The binder covers a mostly helical patch of a metal-dependent phosphohydrolase from Hyphomicrobiales, where alanines, isoleucines and a cysteine lie among charged side chains, bordered by loop residues.

Target sequence: MAERHTVSAEILDRAIRIACAAHASQKDKAGEPFIAHVERVAAAVEGTGAKTIAYLHDVVEKGEGWSLERLRQAGFPEAIVRAVESLTRRPEETSDEFARRAASDPLARPVKRADLEDNLRQARRAGLDPGKYRRGLEILGAVDGN

Starting minibinder, 86 residues: MDSSLSAEDVALIELFAYRAARRMAEGKSADEIVKSIEELAKRLGIDPEVAAEKFLSQYPKSSDPELRRAFFLLLRYLLRRRRRRR

Structure prediction before any mutation:
Amino acid sequence: MAERHTVSAEILDRAIRIACAAHASQKDKAGEPFIAHVERVAAAVEGTGAKTIAYLHDVVEKGEGWSLERLRQAGFPEAIVRAVESLTRRPEETSDEFARRAASDPLARPVKRADLEDNLRQARRAGLDPGKYRRGLEILGAVDGN
Amino acid sequence: MDSSLSAEDVALIELFAYRAARRMAEGKSADEIVKSIEELAKRLGIDPEVAAEKFLSQYPKSSDPELRRAFFLLLRYLLRRRRRRR
């Protein structure tokens, strides 16, 4: 069963506002609004904590001026900030290393799965190689089976 | 005062339009779409009928223009009906 963390409606709404600000004018590779990807990931996870993490999951990586410290200053619980950190790729990290690290955080893991599933669908729509997303899902499945 | 939308406001409209499209595909009613538009209007600080217009500009554009106009008129009617119940 997926790990659960609840947050207030106010904290969830704050995450939505931050995601909209951070991803404003950003497009995915198909030219669709990037916020639509974020919403699909949030819709695919259960619970207010997981949805909050989903809205924030690319904010540090793709949002100008956002950092983990800024998320703390915005009032997000440390468990949420740590999950977002687990979902933020490091410069020299391979896709496999990233997937394993994200899977090691029980709050981040269902969000990473949803993110990989959405990226897999997008890659297939765009005619791009889906291999790394498929491999990432295999890695997450092995961790769940541990 | 400023009638133009910020990039953040546009992203919020896009998010709500995408949610609505998904809910319609799931068989949800137009009343649920109208509730979403009222929520969007509150977040943007604008009149719900104006929010309905902006919402429809981001709703999937593959539909027949006449159907889109009919949909707008339905949403406007429902928004006005909900206002009268207050």
């Amino acid at each position: 069963m997926a790990e659960r963390h609840t947050v207030s409606a106010e904290i969830l709404d704050r995450a939505i506002r931050i995601a909209c600000a951070a991803h404003a004018s950003q497009k995915d590779k198909a030219g669709e609004p990037f916020i639509a990807h974020v919403e699909r990931v949030a819709a695919a996870v259960e619970g207010t904590g997981a949805k909050t993490i989903a809205y924030l999951h690319d904010v540090v990586e793709k949002g100008e001026g956002w950092s983990l410290e800024r998320l703390r200053q915005a009032g997000f619980p440390e468990a949420i900030v740590r999950a977002v950190e687990s979902l933020t790729r490091r410069p020299e990290e391979t896709s496999d290393e990233f997937a394993r690290r994200a899977a090691s955080d029980p709050l981040a893991r269902p969000v990473k799965r949803a993110d990989l599933e959405d990226n897999l669908r997008q890659a297939r729509r765009a005619g791009l190689d889906p291999g790394k997303y498929r491999r990432g899902l295999e890695i997450l499945g092995a961790v769940d089976g541990n | 005062m400023d009638s133009s939308l910020s990039a953040e406001d546009v992203a919020l409209i896009e998010l709500f339009a995408y949610r609505a499209a998904r809910r319609m595909a799931e068989g949800k009613s137009a009343d649920e779409i109208v509730k979403s538009i009222e929520e969007l209007a509150k977040r943007l600080g604008i009149d719900p009928e104006v929010a309905a217009e902006k919402f429809l500009s981001q709703y999937p554009k593959s539909s027949d223009p006449e159907l889109r106009r009919a949909f707008f008129l339905l949403l406007r009617y429902l928004l006005r009906r909900r206002r009268r119940r207050r």

All structures and binding effects described here are computed rather than measured.

Initially, the binder's helix 1 lies across target C20, I35 and E39, while helix 2 reaches target D13. Mutations always refer to the binder, and each design is compared with its parent, the best design so far.

## Design 1: R43Y/F55M

Problem: R43 in helix 2 forms a salt bridge with target D13, while F55 in helix 3 makes no lasting target contact. Should R43Y/F55M keep, gain or lose binding?

Solution: A large gain is predicted, and this becomes the parent. Y43 packs against target D13, I16 and R17, hydrogen bonding to D13 and the R17 backbone. M55 stays off the interface, so tyrosine's ring and hydroxyl are the likelier cause, though neither mutation is tested alone.

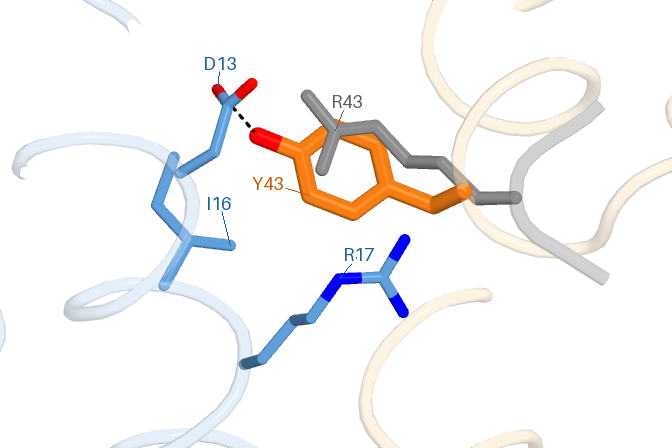
R43Y beside target D13, I16 and R17, with the old side chain gray, the new one orange and target residues blue. These views use one predicted model apiece and draw its polar contacts as dashes; a bond that most other predictions lack is treated as absent in the text.

## Design 2: A7W/L15F

Problem: In helix 1, A7 grazes target A24 and S25, and L15 rests against target C20, I35 and E39. Does A7W/L15F favor binding?

Solution: It strongly disfavors predicted binding. W7 reaches target A21 and A24, and F15 adds target I16 and Y55, but binder E8 and E14 lose their packing. The extra bulk may unseat the helix.

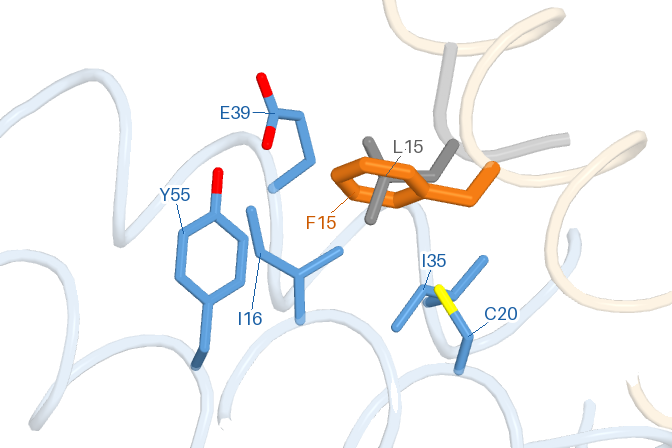
L15F beside target I16, C20, I35, E39 and Y55.

## Design 3: A7S/Y43R

Problem: A7 skims target A24 and S25, while Y43 covers target D13, I16 and R17. Is A7S/Y43R predicted to be the better binder?

Solution: No, it is predicted worse. S7 remains peripheral. R43 regains the D13 salt bridge, but sacrifices the ring's packing and puts positive charge near target R17, probably a poor trade.

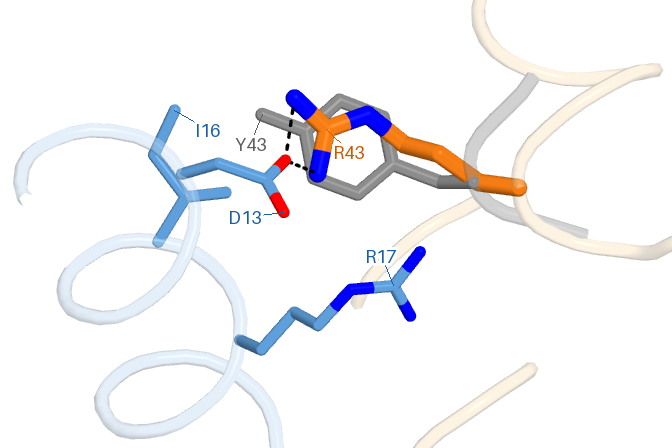
Y43R beside target D13, I16 and R17.

## Design 4: A7L/Y43R

Problem: Starting from those same A7 and Y43 contacts, does A7L/Y43R give the target a stronger partner?

Solution: No, a weaker one is predicted. L7 only brushes target A24, and R43 again sits near target R17. Similar losses with polar and hydrophobic residues at position 7 point toward the shared Y43R.

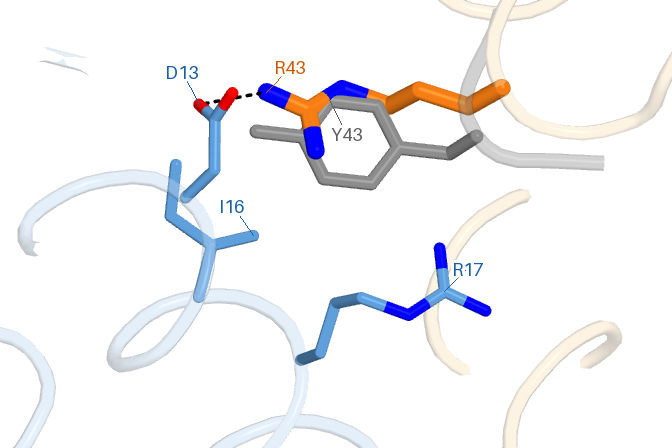
Y43R with target D13, I16 and R17.

## Design 5: A7D/Y43N

Problem: A7D/Y43N puts an acid beside target A24 and S25, and swaps the ring on target D13, I16 and R17 for an amide. Is binding expected to rise, hold or fall?

Solution: It is expected to fall. D7 hardly engages, and N43 offers only a hydrogen bond to target R17. Polarity alone seems unable to replace the ring.

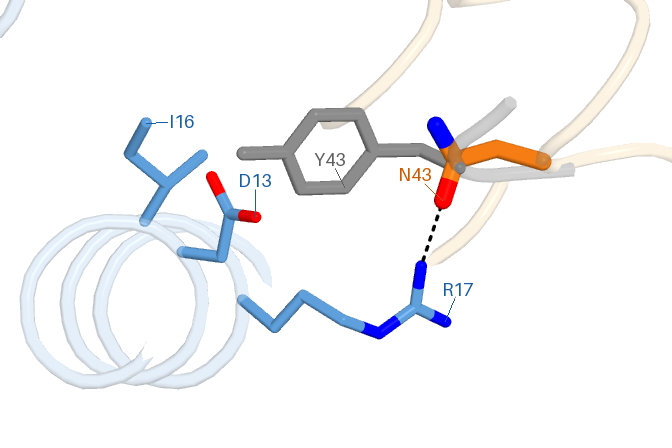
Y43N beside target D13, I16 and R17.

## Design 6: E14W/Y43S

Problem: E14 in helix 1 leans on target P33, and Y43 spans target D13, I16 and R17. Does E14W/Y43S help or hinder binding?

Solution: It greatly hinders modelled binding. W14 still meets P33, while S43 keeps only a hydrogen bond to D13. Lost aromatic packing fits again, although W14 may share the blame.

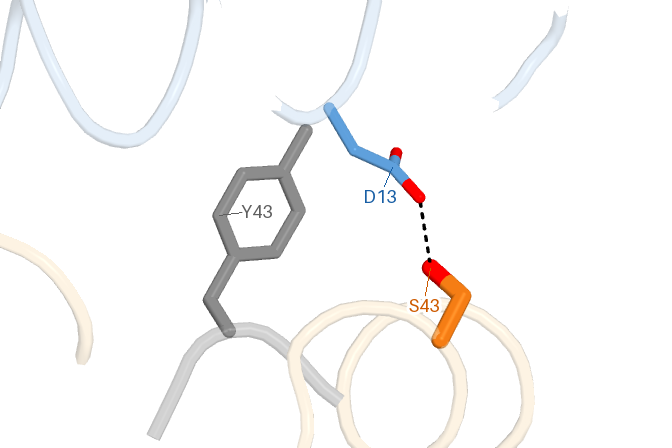
Y43S beside target D13, with the parent laid onto the new pose.

## Design 7: A11G/E14K/L73P

Problem: In helix 1, A11 touches target C20 and E14 touches target P33. L73 in helix 4 has no stable target contact. Is A11G/E14K/L73P the better binder?

Solution: Yes, it is predicted better and becomes the parent. K14 retains P33 and hydrogen bonds to the backbone of target A24, G11 makes only glancing contact, and binder E8 gains a salt bridge with target R17. Glycine and proline usually destabilize helices, but the new polar contacts may compensate. The individual effects remain unresolved.

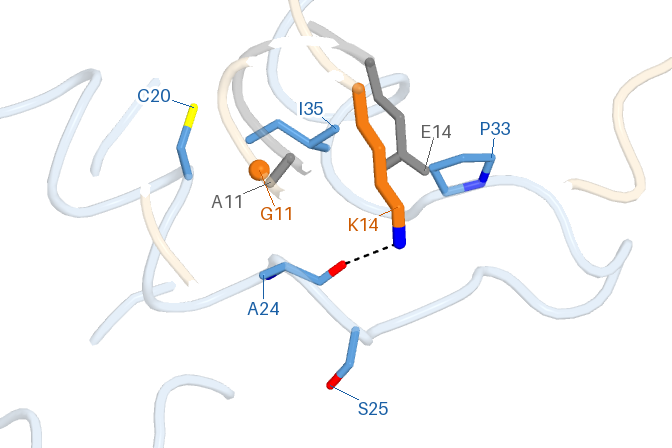
E14K and A11G beside target C20, A24, S25, P33 and I35.

## Design 8: G11M/S63Q

Problem: G11 lightly touches target C20, A24 and I35, and loop residue S63 grazes target E32. Does G11M/S63Q make a stronger partner?

Solution: No, a much weaker one is predicted. Q63 changes little. M11 packs against those same neighbors, but binder K14 loses its hydrogen bond and binder Y18 leaves target E39 and R40. Methionine may act as a wedge.

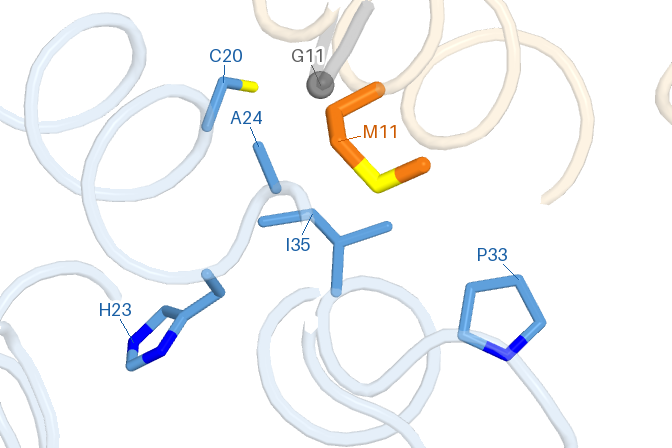
G11M beside target C20, H23, A24, P33 and I35.

## Design 9: V10L/D64P/R68V

Problem: V10 in helix 1 rests on target A24, while D64 (loop) and R68 (helix 4) lack lasting target contacts. Will V10L/D64P/R68V keep, gain or lose binding?

Solution: It is predicted to keep it, and the parent stays. L10 only brushes A24, suggesting that close packing here matters little.

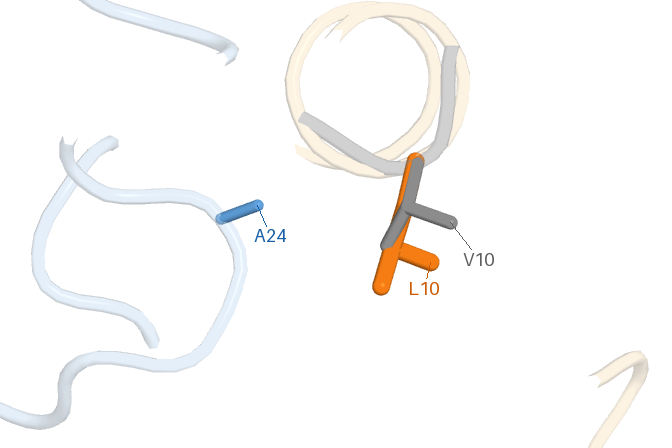
V10L beside target A24.

## Design 10: L12F/Y18V

Problem: In helix 1, L12 meets target C20, and Y18 lies across target A36, E39 and R40. Does L12F/Y18V favor binding?

Solution: It disfavors computed binding. V18 no longer reaches R40. F12 adds target I16 and R17, while binder Y43 loses its I16 packing and R17 hydrogen bond. Either the shorter valine or competition between rings could be responsible.

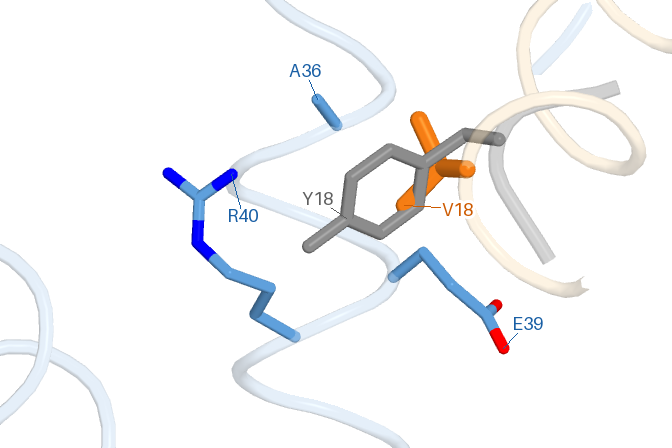
Y18V beside target A36, E39 and R40.

## Design 11: A7L/L12F/K14L

Problem: A7 skims target C20, A21 and A24, L12 touches C20, and K14 engages A24 and target P33. Is A7L/L12F/K14L predicted to bind better?

Solution: No, it is predicted worse. L7 packs against A24, but L14 cannot supply lysine's hydrogen bond. F12 again spreads onto target I16 and R17 as binder Y43 loses its bond to R17, hinting at crowding.

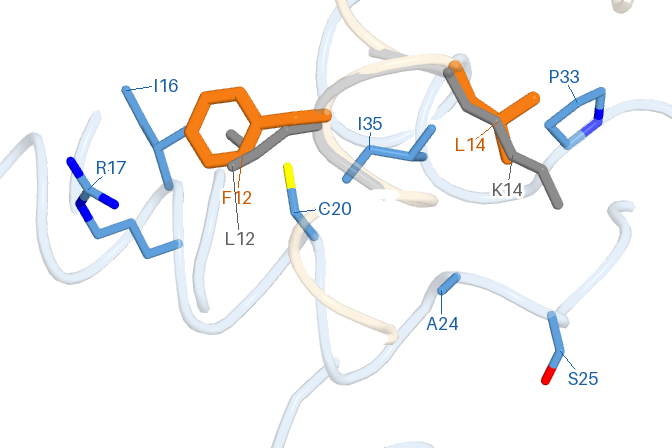
K14L and L12F beside target I16, R17, C20, A24 and P33.

## Design 12: Y18K/Y43L/D64Y

Problem: Y18 covers target A36, E39 and R40, Y43 covers target D13, I16 and R17, and D64 has no regular target partner. Does Y18K/Y43L/D64Y strengthen the pairing?

Solution: No, it is predicted far weaker. No reliable binding arrangement emerges, so new contacts cannot be read. Removing both tyrosines is a plausible cause.

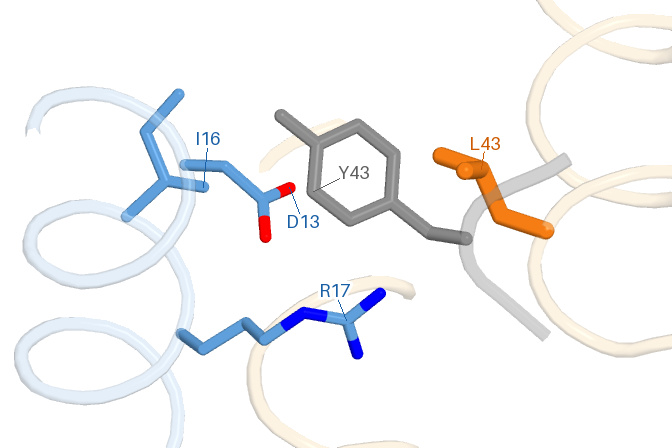
Y43L beside target D13, I16 and R17, with the variant laid onto the parent's pose.

## Design 13: L15A/R19K

Problem: L15 sits against target C20 and I35. One turn along, R19 forms a salt bridge with target E39 and a hydrogen bond to target Y55. Should L15A/R19K keep, gain or lose binding?

Solution: A large loss is predicted, and the binder's placement is uncertain. Alanine offers less hydrophobic surface and lysine lacks arginine's branched hydrogen-bonding group, so either could contribute.

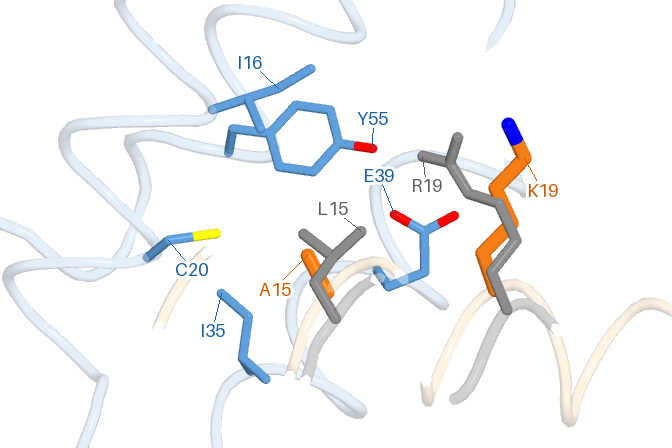
L15A and R19K beside target I16, C20, I35, E39 and Y55, with the variant laid onto the parent's pose.

## Design 14: K42G/S63P

Problem: K42 in helix 2 makes no persistent target contact, and S63 brushes target E32. Does K42G/S63P favor or disfavor binding?

Solution: Neither, by prediction, so the parent stays. P63 packs against E32, with no evident net benefit.

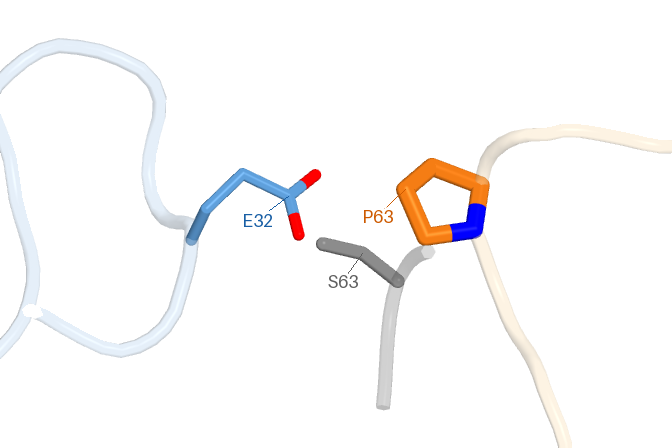
S63P beside target E32, with the parent laid onto the new pose.

## Design 15: E8R/V10F/L15F

Problem: E8 pairs with target R17 and touches target A21, V10 meets target A24, and L15 meets target C20 and I35. Is E8R/V10F/L15F the better binder?

Solution: No, it is predicted far worse, without a dependable pose. R8 may repel R17, and the added rings may crowd helix 1, as suspected for F15 in design 2.

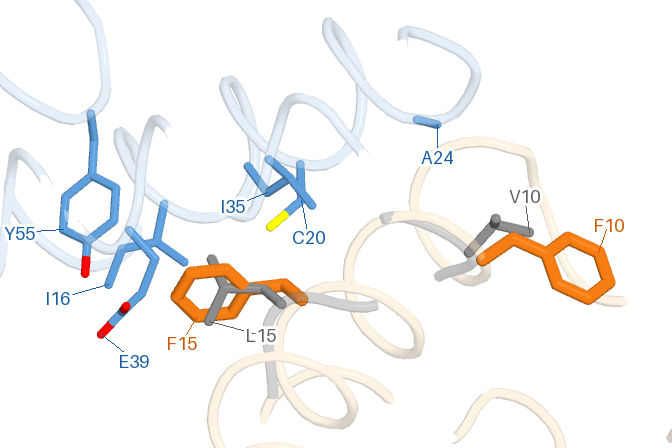
L15F and V10F beside target I16, C20, A24, I35, E39 and Y55.

## Design 16: S62Y/R85Q

Problem: Neither S62 in a loop nor R85 in helix 4 consistently touches the target. Does S62Y/R85Q make a stronger partner?

Solution: Yes, a stronger one is predicted, and it becomes the parent. Y62 packs against target E32, binder P60 meets target P33, and binder L15 and R19 settle against target E39. Q85 stays unengaged, so the ring probably helps by extending the interface, though it is not tested alone.

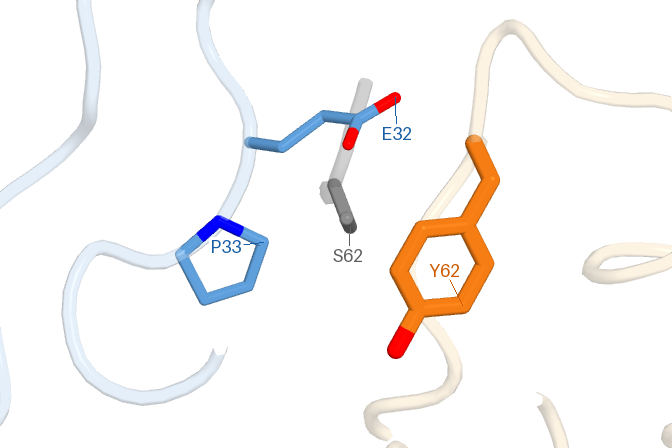
S62Y beside target E32 and P33, with the previous binder laid onto the new pose.

## Design 17: M1G/L74Y

Problem: M1 at the chain's start and L74 in helix 4 lack stable target contacts. Is M1G/L74Y expected to keep, gain or lose binding?

Solution: It is expected to lose binding. Neither new residue engages the target, yet binder R19 and P60 lose packing, and binder S63 loses a backbone hydrogen bond with target E32. The contacts do not explain this indirect effect.

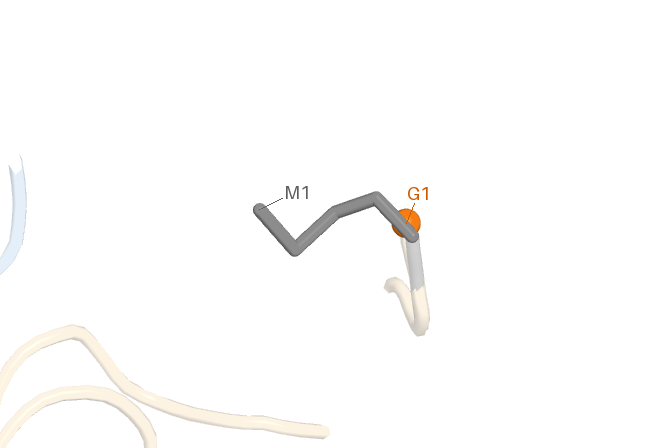
M1G, with no target residue near enough to draw.

## What this target wants

Design 16 is the best overall, predicted to bind far better than the start. It carries A11G/E14K/R43Y/F55M/S62Y/L73P/R85Q.

Final sequence: MDSSLSAEDVGLIKLFAYRAARRMAEGKSADEIVKSIEELAKYLGIDPEVAAEKMLSQYPKYSDPELRRAFFPLLRYLLRRRRRQR

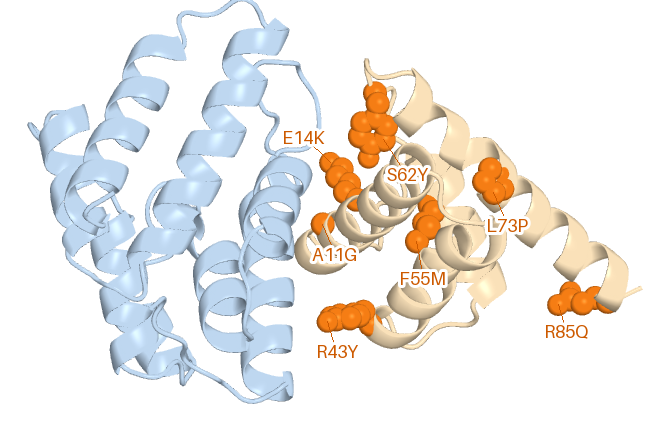
The final complex, with the target pale blue, the binder pale orange and side chains that differ from the start as orange spheres.

The predictions favor a closely fitted helix 1, with a small residue at 11 and leucines at 12 and 15 against target C20. Polar contacts surround them: binder E8 pairs with target R17, binder K14 reaches the target A24 backbone, and binder R19 holds target E39 and Y55.

They also favor tyrosines around this center: at 43 over target D13, I16 and R17, at 18 over target A36, E39 and R40, and at 62 against target E32. Because mutations come in groups, these preferences are inferences, best supported at 43.

Designs fare worse in prediction when they replace Y43 or Y18, add bulk at 11, 12 or 15, or trim L15 and R19 together. Avoid gaining contacts at one position at the expense of its neighbors.